Nanobody mutants against a Bacteroidales tetratricopeptide repeat protein

Target, a tetratricopeptide repeat protein from Bacteroidales: MEARYNNIRTLISEEKLEQAIKEIDEIIAQDANQDIAYYLKGNVFRKQQDWQNAINNYSLAIEINPSSPAKDARDMCIEILNFYNTDMYNH

Starting nanobody, numbered sequentially along the chain: QVQLQESGGGLVQAGGSLRLSCKASGIILRLAVTTWYRQAPGKERELVALILDDGKILTVDSVKGRFTISRDNVQNTVYLEMNNLKPEDTAVYYCNAWSDLLPGSYWGQGTQVTVSS

Computed backbone of the complex, before any changes:
């Protein structure tokens, strides 16, 4: 399992995001309680700068494992999303 | 093994300046998201500024215009330049680094910043 997760991390870093999502979804289909799979899915959306979907998947990881590293990643994404939302206030 | 080491904190008078450093090993900060947090006594840890792997910078409103985050890719170090410091900036400042290539994020030990009136 660790080697499979390391391969997914490499796919994400190489921006092979469609392939990464496919591998992650296969893991989730086998076991929906794999917090690391949702963390990695959040990382895919973060790489795409899709902050809301990143936050949603990080939240799933935290729900399964409150000690997940997704907590820090989610806080980061929330702050970024808030920054873009404040652009609507006529800076 | 990933190690982050903060430095540059200390005691400074209001209106003064400090430059914090976060030197990393085991993680390449050019490829990471690096974030400065701070935690004042009796308060929750709060995000101050971050620099993304693509170099985009975000700074919270309470320190915007006073604090500047930057990255030196040769030294593998991220800085927080703090100007016009106020007593309310007194906190322990923490560096966090996160990379797609590693399992999770990593924290430094923190550096104390104390701003006296």
């Amino acid at each position: 399992m660790e080697a499979r997760y390391n391969n997914i991390r490499t796919l994400i870093s190489e921006e092979k995001l469609e392939q990464a999502i496919k591998e992650i979804d296969e893991i989730i289909a086998q076991d929906a309680n794999q917090d690391i799979a949702y963390y990695l899915k959040g990382n895919v959306f973060r790489k795409q700068q899709d902050w809301q979907n990143a936050i949603n998947n990080y939240s799933l990881a935290i729900e399964i494992n409150p000690s997940s590293p997704a907590k820090d990643a989610r806080d980061m994404c929330i702050e970024i999303l808030n920054f873009y939302n404040t652009d609507m206030y006529n800076h | 093994q990933v190690q982050l080491q903060e430095s540059g904190g200390g005691l400074v008078q209001a209106g003064g300046s400090l430059r914090l450093s976060c030197k990393a090993s085991g993680i390449i900060l050019r490829l990471a998201v690096t974030t400065w947090y701070r935690q004042a006594p009796g308060k929750e840890r709060e995000l101050v500024a971050l620099i993304l792997d693509d170099g985009k910078i975000l700074t919270v409103d309470s320190v915007k215009g006073r604090f500047t985050i930057s990255r030196d890719n040769v030294q593998n170090t991220v800085y927080l330049e703090m100007n016009n410091l106020k007593p309310e900036d007194t906190a322990v400042y923490y560096c966090n680094a996160w990379s797609d290539l590693l399992p999770g994020s990593y924290w430094g030990q923190g550096t104390q910043v104390t701003v006296s009136s």

All structures and binding effects described here were computed, and none was measured.

1. With glutamate in place of Asp53 and tyrosine in place of Leu58, the nanobody was predicted to bind on par with its parent, the starting design. In CDR2, Tyr58 still lay against target Ile80 and Phe83 and added packing and a hydrogen bond with Tyr84. However, Glu53 kept the salt bridge to target Arg46 but not Lys47, and binder Trp107 lost target Asp72. These changes may have cancelled out, and the parent was kept.

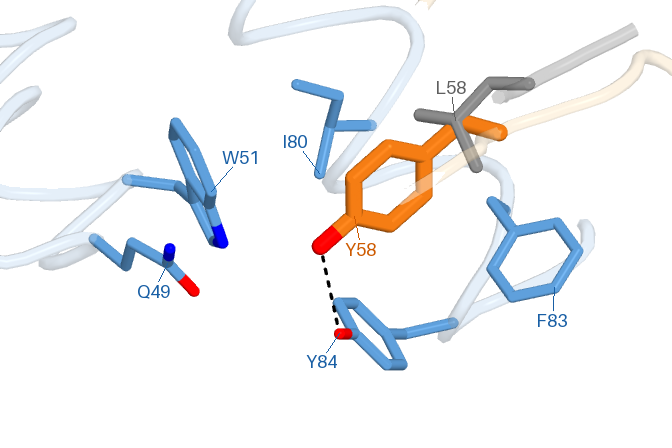
Tyrosine in place of Leu58 near target Ile80, Phe83 and Tyr84, with the old side chain gray, the new one orange and target residues blue. Each close-up shows one of several predicted models, with close polar atoms joined by dashes; the text goes by what most predictions agree on, which may be fewer bonds.

2. Asparagine in place of Asp54 probably made no real difference to predicted affinity. This CDR2 residue gave up its hydrogen bond to target Gln49 and only grazed it afterwards, suggesting that the bond contributed little. Asp54 stayed.

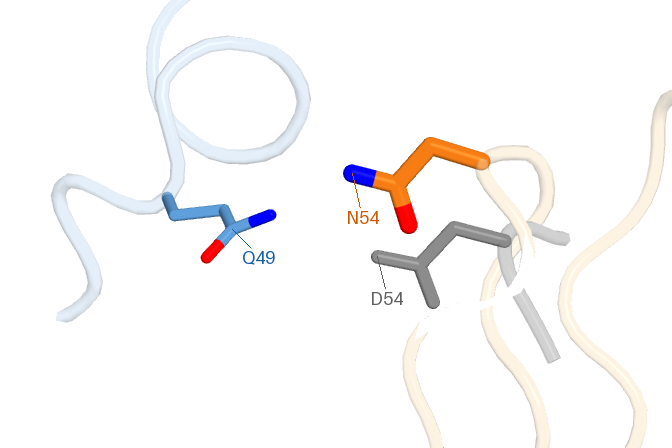
Asparagine in place of Asp54, beside target Gln49.

3. Aspartate in place of Leu50 was predicted to reduce affinity sharply. The CDR2 leucine had rested against target Ile80, and the mutant could not be placed reliably. A charge probably suited that hydrophobic surface poorly. The mutation was dropped.

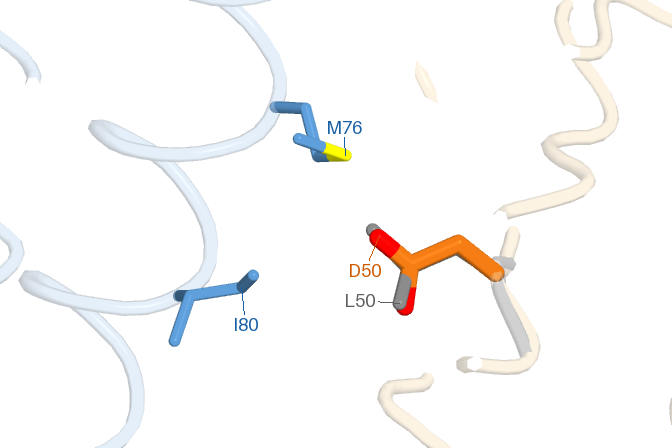
Aspartate in place of Leu50, laid onto the parent's pose near target Met76 and Ile80.

4. With glutamine in place of Lys56 and phenylalanine in place of Trp98, the nanobody was expected to bind much more tightly. Gln56 in CDR2 kept the hydrogen bonds to target Gln49 and Tyr84. Phe98 in CDR3 still lay against target Tyr39, Asn43 and Arg46, without the tryptophan's hydrogen bond to Tyr39. The contacts did not explain the gain, and neither mutation was tested alone. This mutant became the parent.

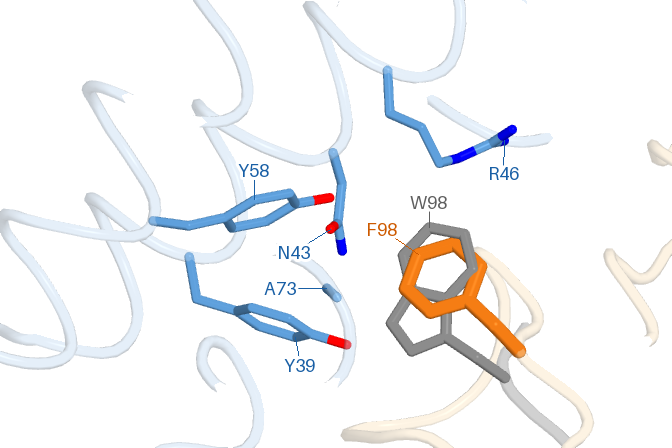
Phenylalanine in place of Trp98, among target Tyr39, Asn43, Arg46, Tyr58 and Ala73.

5. Modelled binding improved with aspartate in place of Val33. This CDR1 position traded contact with target Met76 for a salt bridge to Arg46, while binder Leu50 took up Met76. Binder Asp53 and Asp100 lost their bridges to Arg46, and Phe98 lost target Tyr39. Position 33 may simply have been a better place from which to pair with the arginine. The mutation was carried forward.

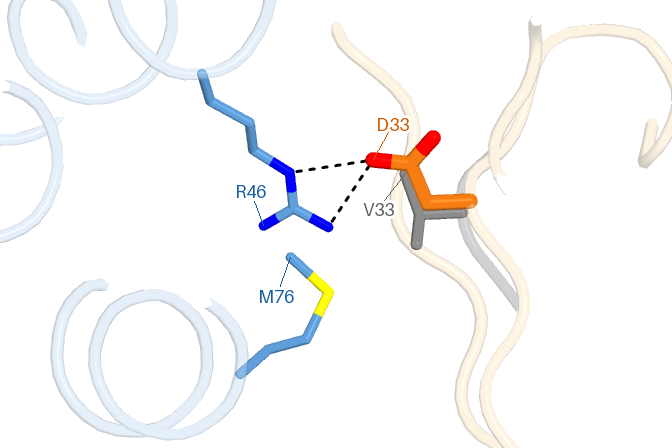
Aspartate in place of Val33, with target Arg46 and Met76.

6. The mutant with glutamate in place of Asp53 and arginine in place of Gly104 was predicted to bind more tightly than the parent. Glu53 preserved the salt bridge to target Lys47. In CDR3, the glycine had only brushed target Tyr39 and Pro69, whereas the long arginine settled against Pro69. That packing may have helped, although the two mutations were not separated. Both entered the new parent.

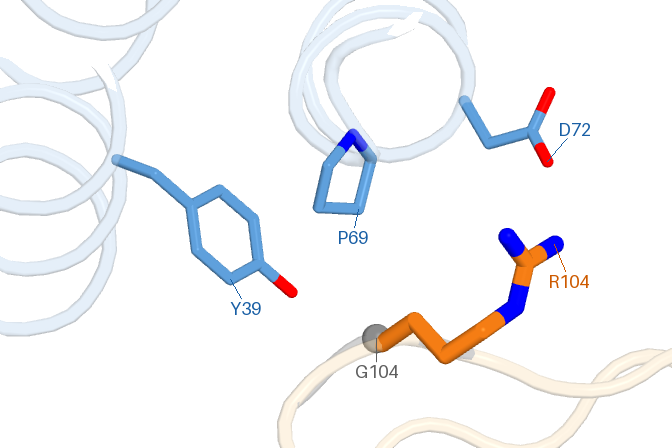
Arginine in place of Gly104, near target Tyr39, Pro69 and Asp72.

7. Glycine in place of Asp100 and glutamate in place of Pro103 probably cost a great deal of predicted affinity. Asp100 had bridged to target Lys47 and touched Ile12 and Ser13, while Pro103 had skimmed Arg9, Tyr39 and Pro69. No dependable binding mode emerged. Losing the bridge or making CDR3 more flexible could have been responsible, and the parent stood.

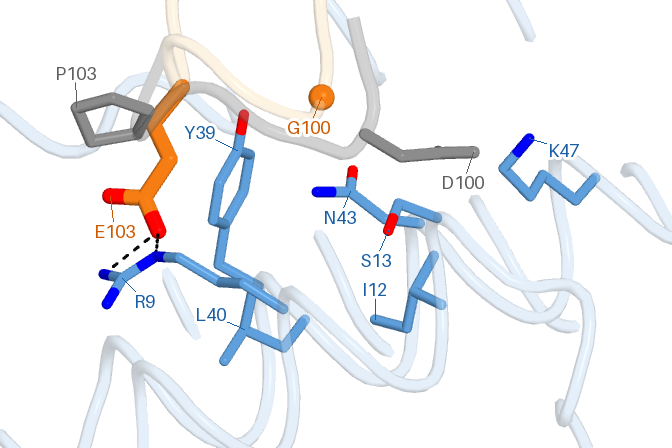
Glycine in place of Asp100 and glutamate in place of Pro103, near target Arg9, Ile12, Ser13, Tyr39, Asn43 and Lys47.

8. Asparagine in place of Asp33 and valine in place of Pro103 were predicted to weaken binding greatly. Neutral Asn33 touched target Met76 instead of bridging to Arg46, and Val103 leaned on target Tyr39. The nanobody shifted, separating its Glu53 from target Lys47 and its Leu52 from Trp51. New contacts, including binder Val60 with target Phe83, apparently did not compensate. Neither mutation was kept.

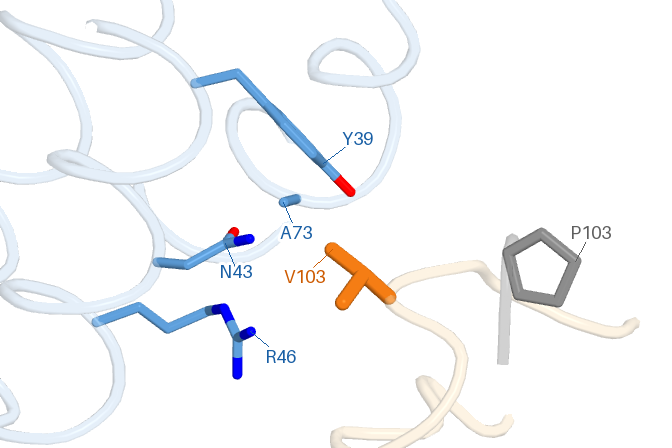
Valine in place of Pro103 near target Tyr39, Asn43, Arg46 and Ala73, with the parent laid onto the new pose.

9. With glutamate in place of Leu50, the nanobody was expected to bind less tightly. It adopted a different pose, in which residue 50 left target Ile80 and hydrogen-bonded to Ser13. As with aspartate, an acid seemed a poor match for the original hydrophobic site. Leu50 was retained.

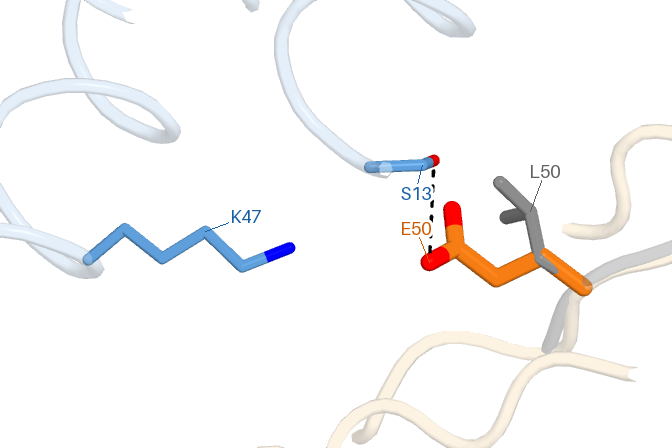
Glutamate in place of Leu50 near target Ser13 and Lys47, with the parent laid onto the new pose.

10. Computed binding deteriorated markedly with lysine in place of Thr59 and threonine in place of Ser105. In CDR2, a slight touch on target Phe83 gave way to no consistent contact. In CDR3, residue 105 remained at the fringe of target Tyr39 and Asp72 and now also grazed Pro69. These small differences did not account for the loss. The parent was unchanged.

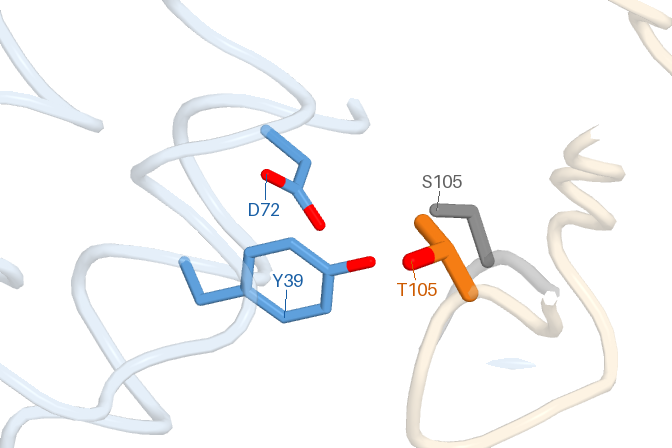
Threonine in place of Ser105, near target Tyr39 and Asp72.

11. The mutant with glutamine in place of both Asp100 and Pro103 was modelled as a far looser binder than the parent. Gln100 offered target Lys47 a hydrogen bond instead of a salt bridge, while Gln103 reached target Arg9, Ile12 and Asn43. Despite further new contacts, binder Glu53, Leu101 and Arg104 lost target Lys47, Ser13 and Pro69, respectively. The missing charge pairs or an altered loop may have outweighed the additions. The mutant was discarded.

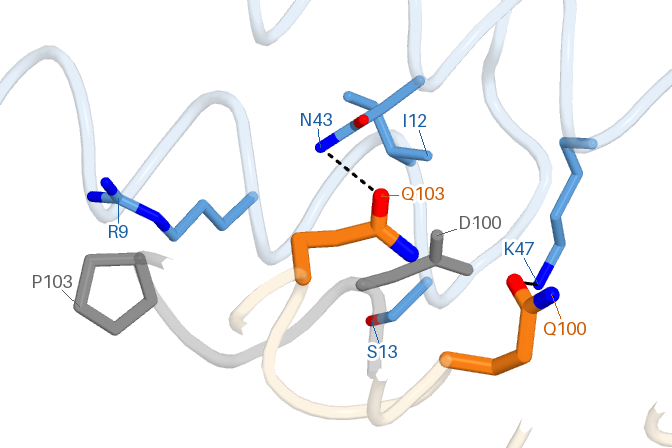
Glutamine in place of Asp100 and Pro103, with target Arg9, Ile12, Ser13, Asn43 and Lys47.

12. Glutamate in place of Asp100 and aspartate in place of Ser105 probably left predicted affinity about the same. Glu100 kept the contacts with target Ile12 and Ser13 and the bridge to Lys47, so either acid appeared workable. Asp105 brought a like charge close to target Asp72, and binder Arg104 lost target Pro69, which could have masked a benefit. The parent was kept.

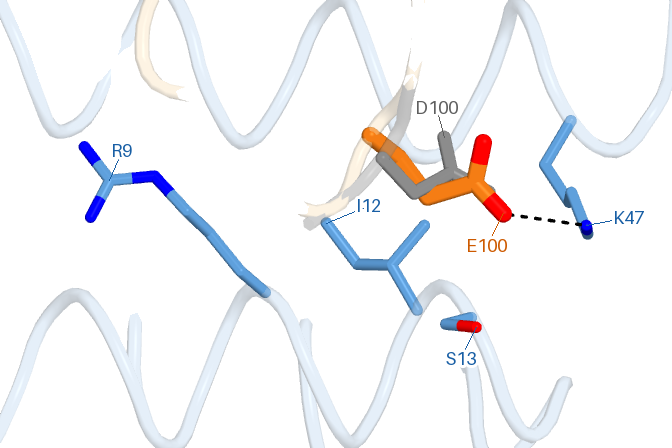
Glutamate in place of Asp100, with target Arg9, Ile12, Ser13 and Lys47.

13. Arginine in place of Phe98 was predicted to lower affinity substantially. The ring had lain against target Asn43 and Arg46. The new side chain lost Asn43 and put its positive charge beside Arg46, so repulsion probably compounded the loss of aromatic packing. Phe98 stayed.

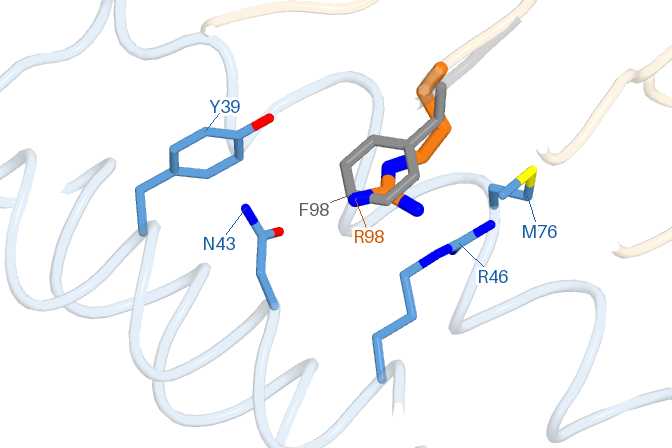
Arginine in place of Phe98, among target Tyr39, Asn43, Arg46 and Met76.

14. With arginine in place of Asp33, the nanobody was expected to bind much less tightly. The mutation replaced the salt-bridge partner of target Arg46 with a bulky residue of the same charge as Arg46, plausibly explaining why no convincing complex was found. It was not adopted.

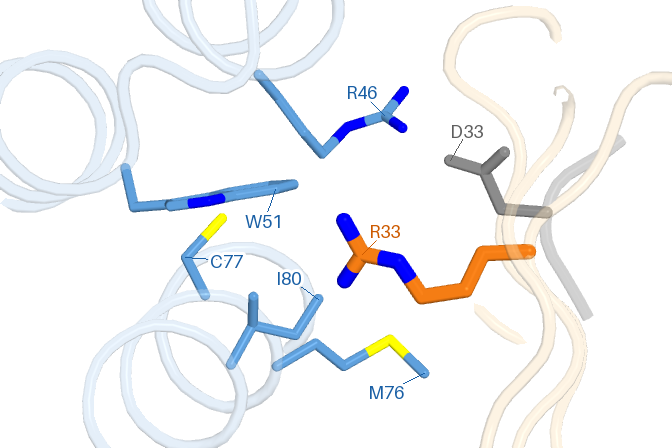
Arginine in place of Asp33, near target Arg46, Trp51, Met76 and Ile80.

15. Modelled binding declined with aspartate in place of Phe98. Asp98 formed a salt bridge with target Arg46 but gave up the ring's packing against Asn43 and Arg46. The loss was smaller than with arginine, suggesting that charge mattered but that the site preferred an aromatic surface to either charge. The parent remained.

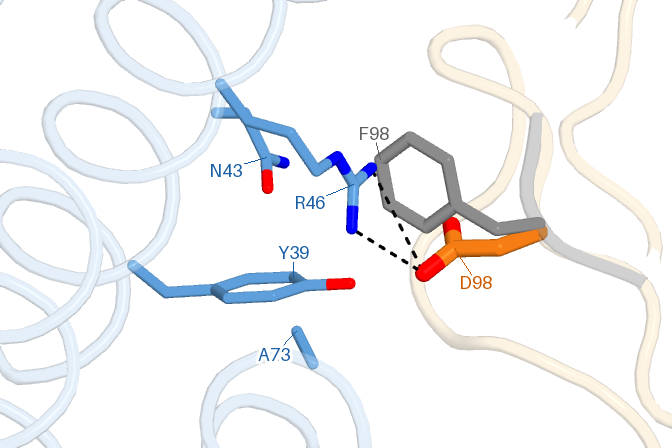
Aspartate in place of Phe98, among target Tyr39, Asn43, Arg46 and Ala73.

16. The mutant with tryptophan in place of Leu101 and arginine in place of Pro103 was predicted to bind far more weakly than the parent. Leu101 had touched target Ser13, and Pro103 had sat near Arg9. The mutant's placement was uncertain, so crowding, repulsion from Arg9 and a changed CDR3 shape were only possible explanations. Both mutations were dropped.

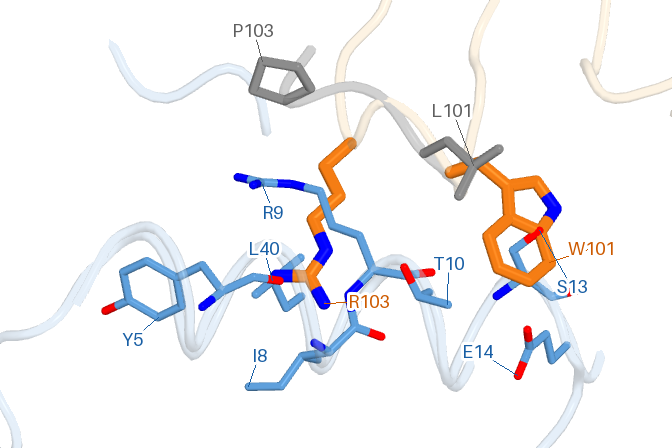
Tryptophan in place of Leu101 and arginine in place of Pro103, laid onto the parent's pose near target Arg9, Thr10, Ser13 and Glu14.

The best design was mutant 6, which carried the new residues Asp33, Glu53, Gln56, Phe98 and Arg104. Its interface was modelled with confidence, and it was predicted to bind far better than the starting nanobody.

Final sequence: QVQLQESGGGLVQAGGSLRLSCKASGIILRLADTTWYRQAPGKERELVALILEDGQILTVDSVKGRFTISRDNVQNTVYLEMNNLKPEDTAVYYCNAFSDLLPRSYWGQGTQVTVSS

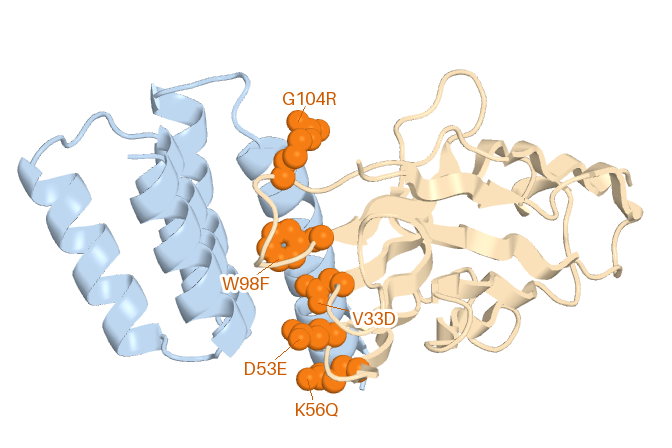
The final complex, with the target pale blue, the nanobody pale orange and side chains that differ from the start as orange spheres.

The predictions favored acids facing the target's basic pair: binder Asp33 for Arg46, and Glu53 with an acid at 100 for Lys47. Position 98 did best with an aromatic ring against target Asn43 and Arg46. The target's hydrophobic patch suited nonpolar partners, with binder Leu50 on Ile80 and Leu58 on Ile80, Phe83 and Tyr84. Binder Gln56 at target Gln49 and Arg104 at Pro69 belonged to the favored design, though neither was tested alone, and framework Arg45 and Trp107 held target Asp72.

The predictions argued against acids at binder position 50, arginine at 33 or 98, and trading the ring at 98 for a salt bridge. Every mutant that replaced Pro103 fared much worse, always alongside another mutation, so keeping that proline was the cautious choice.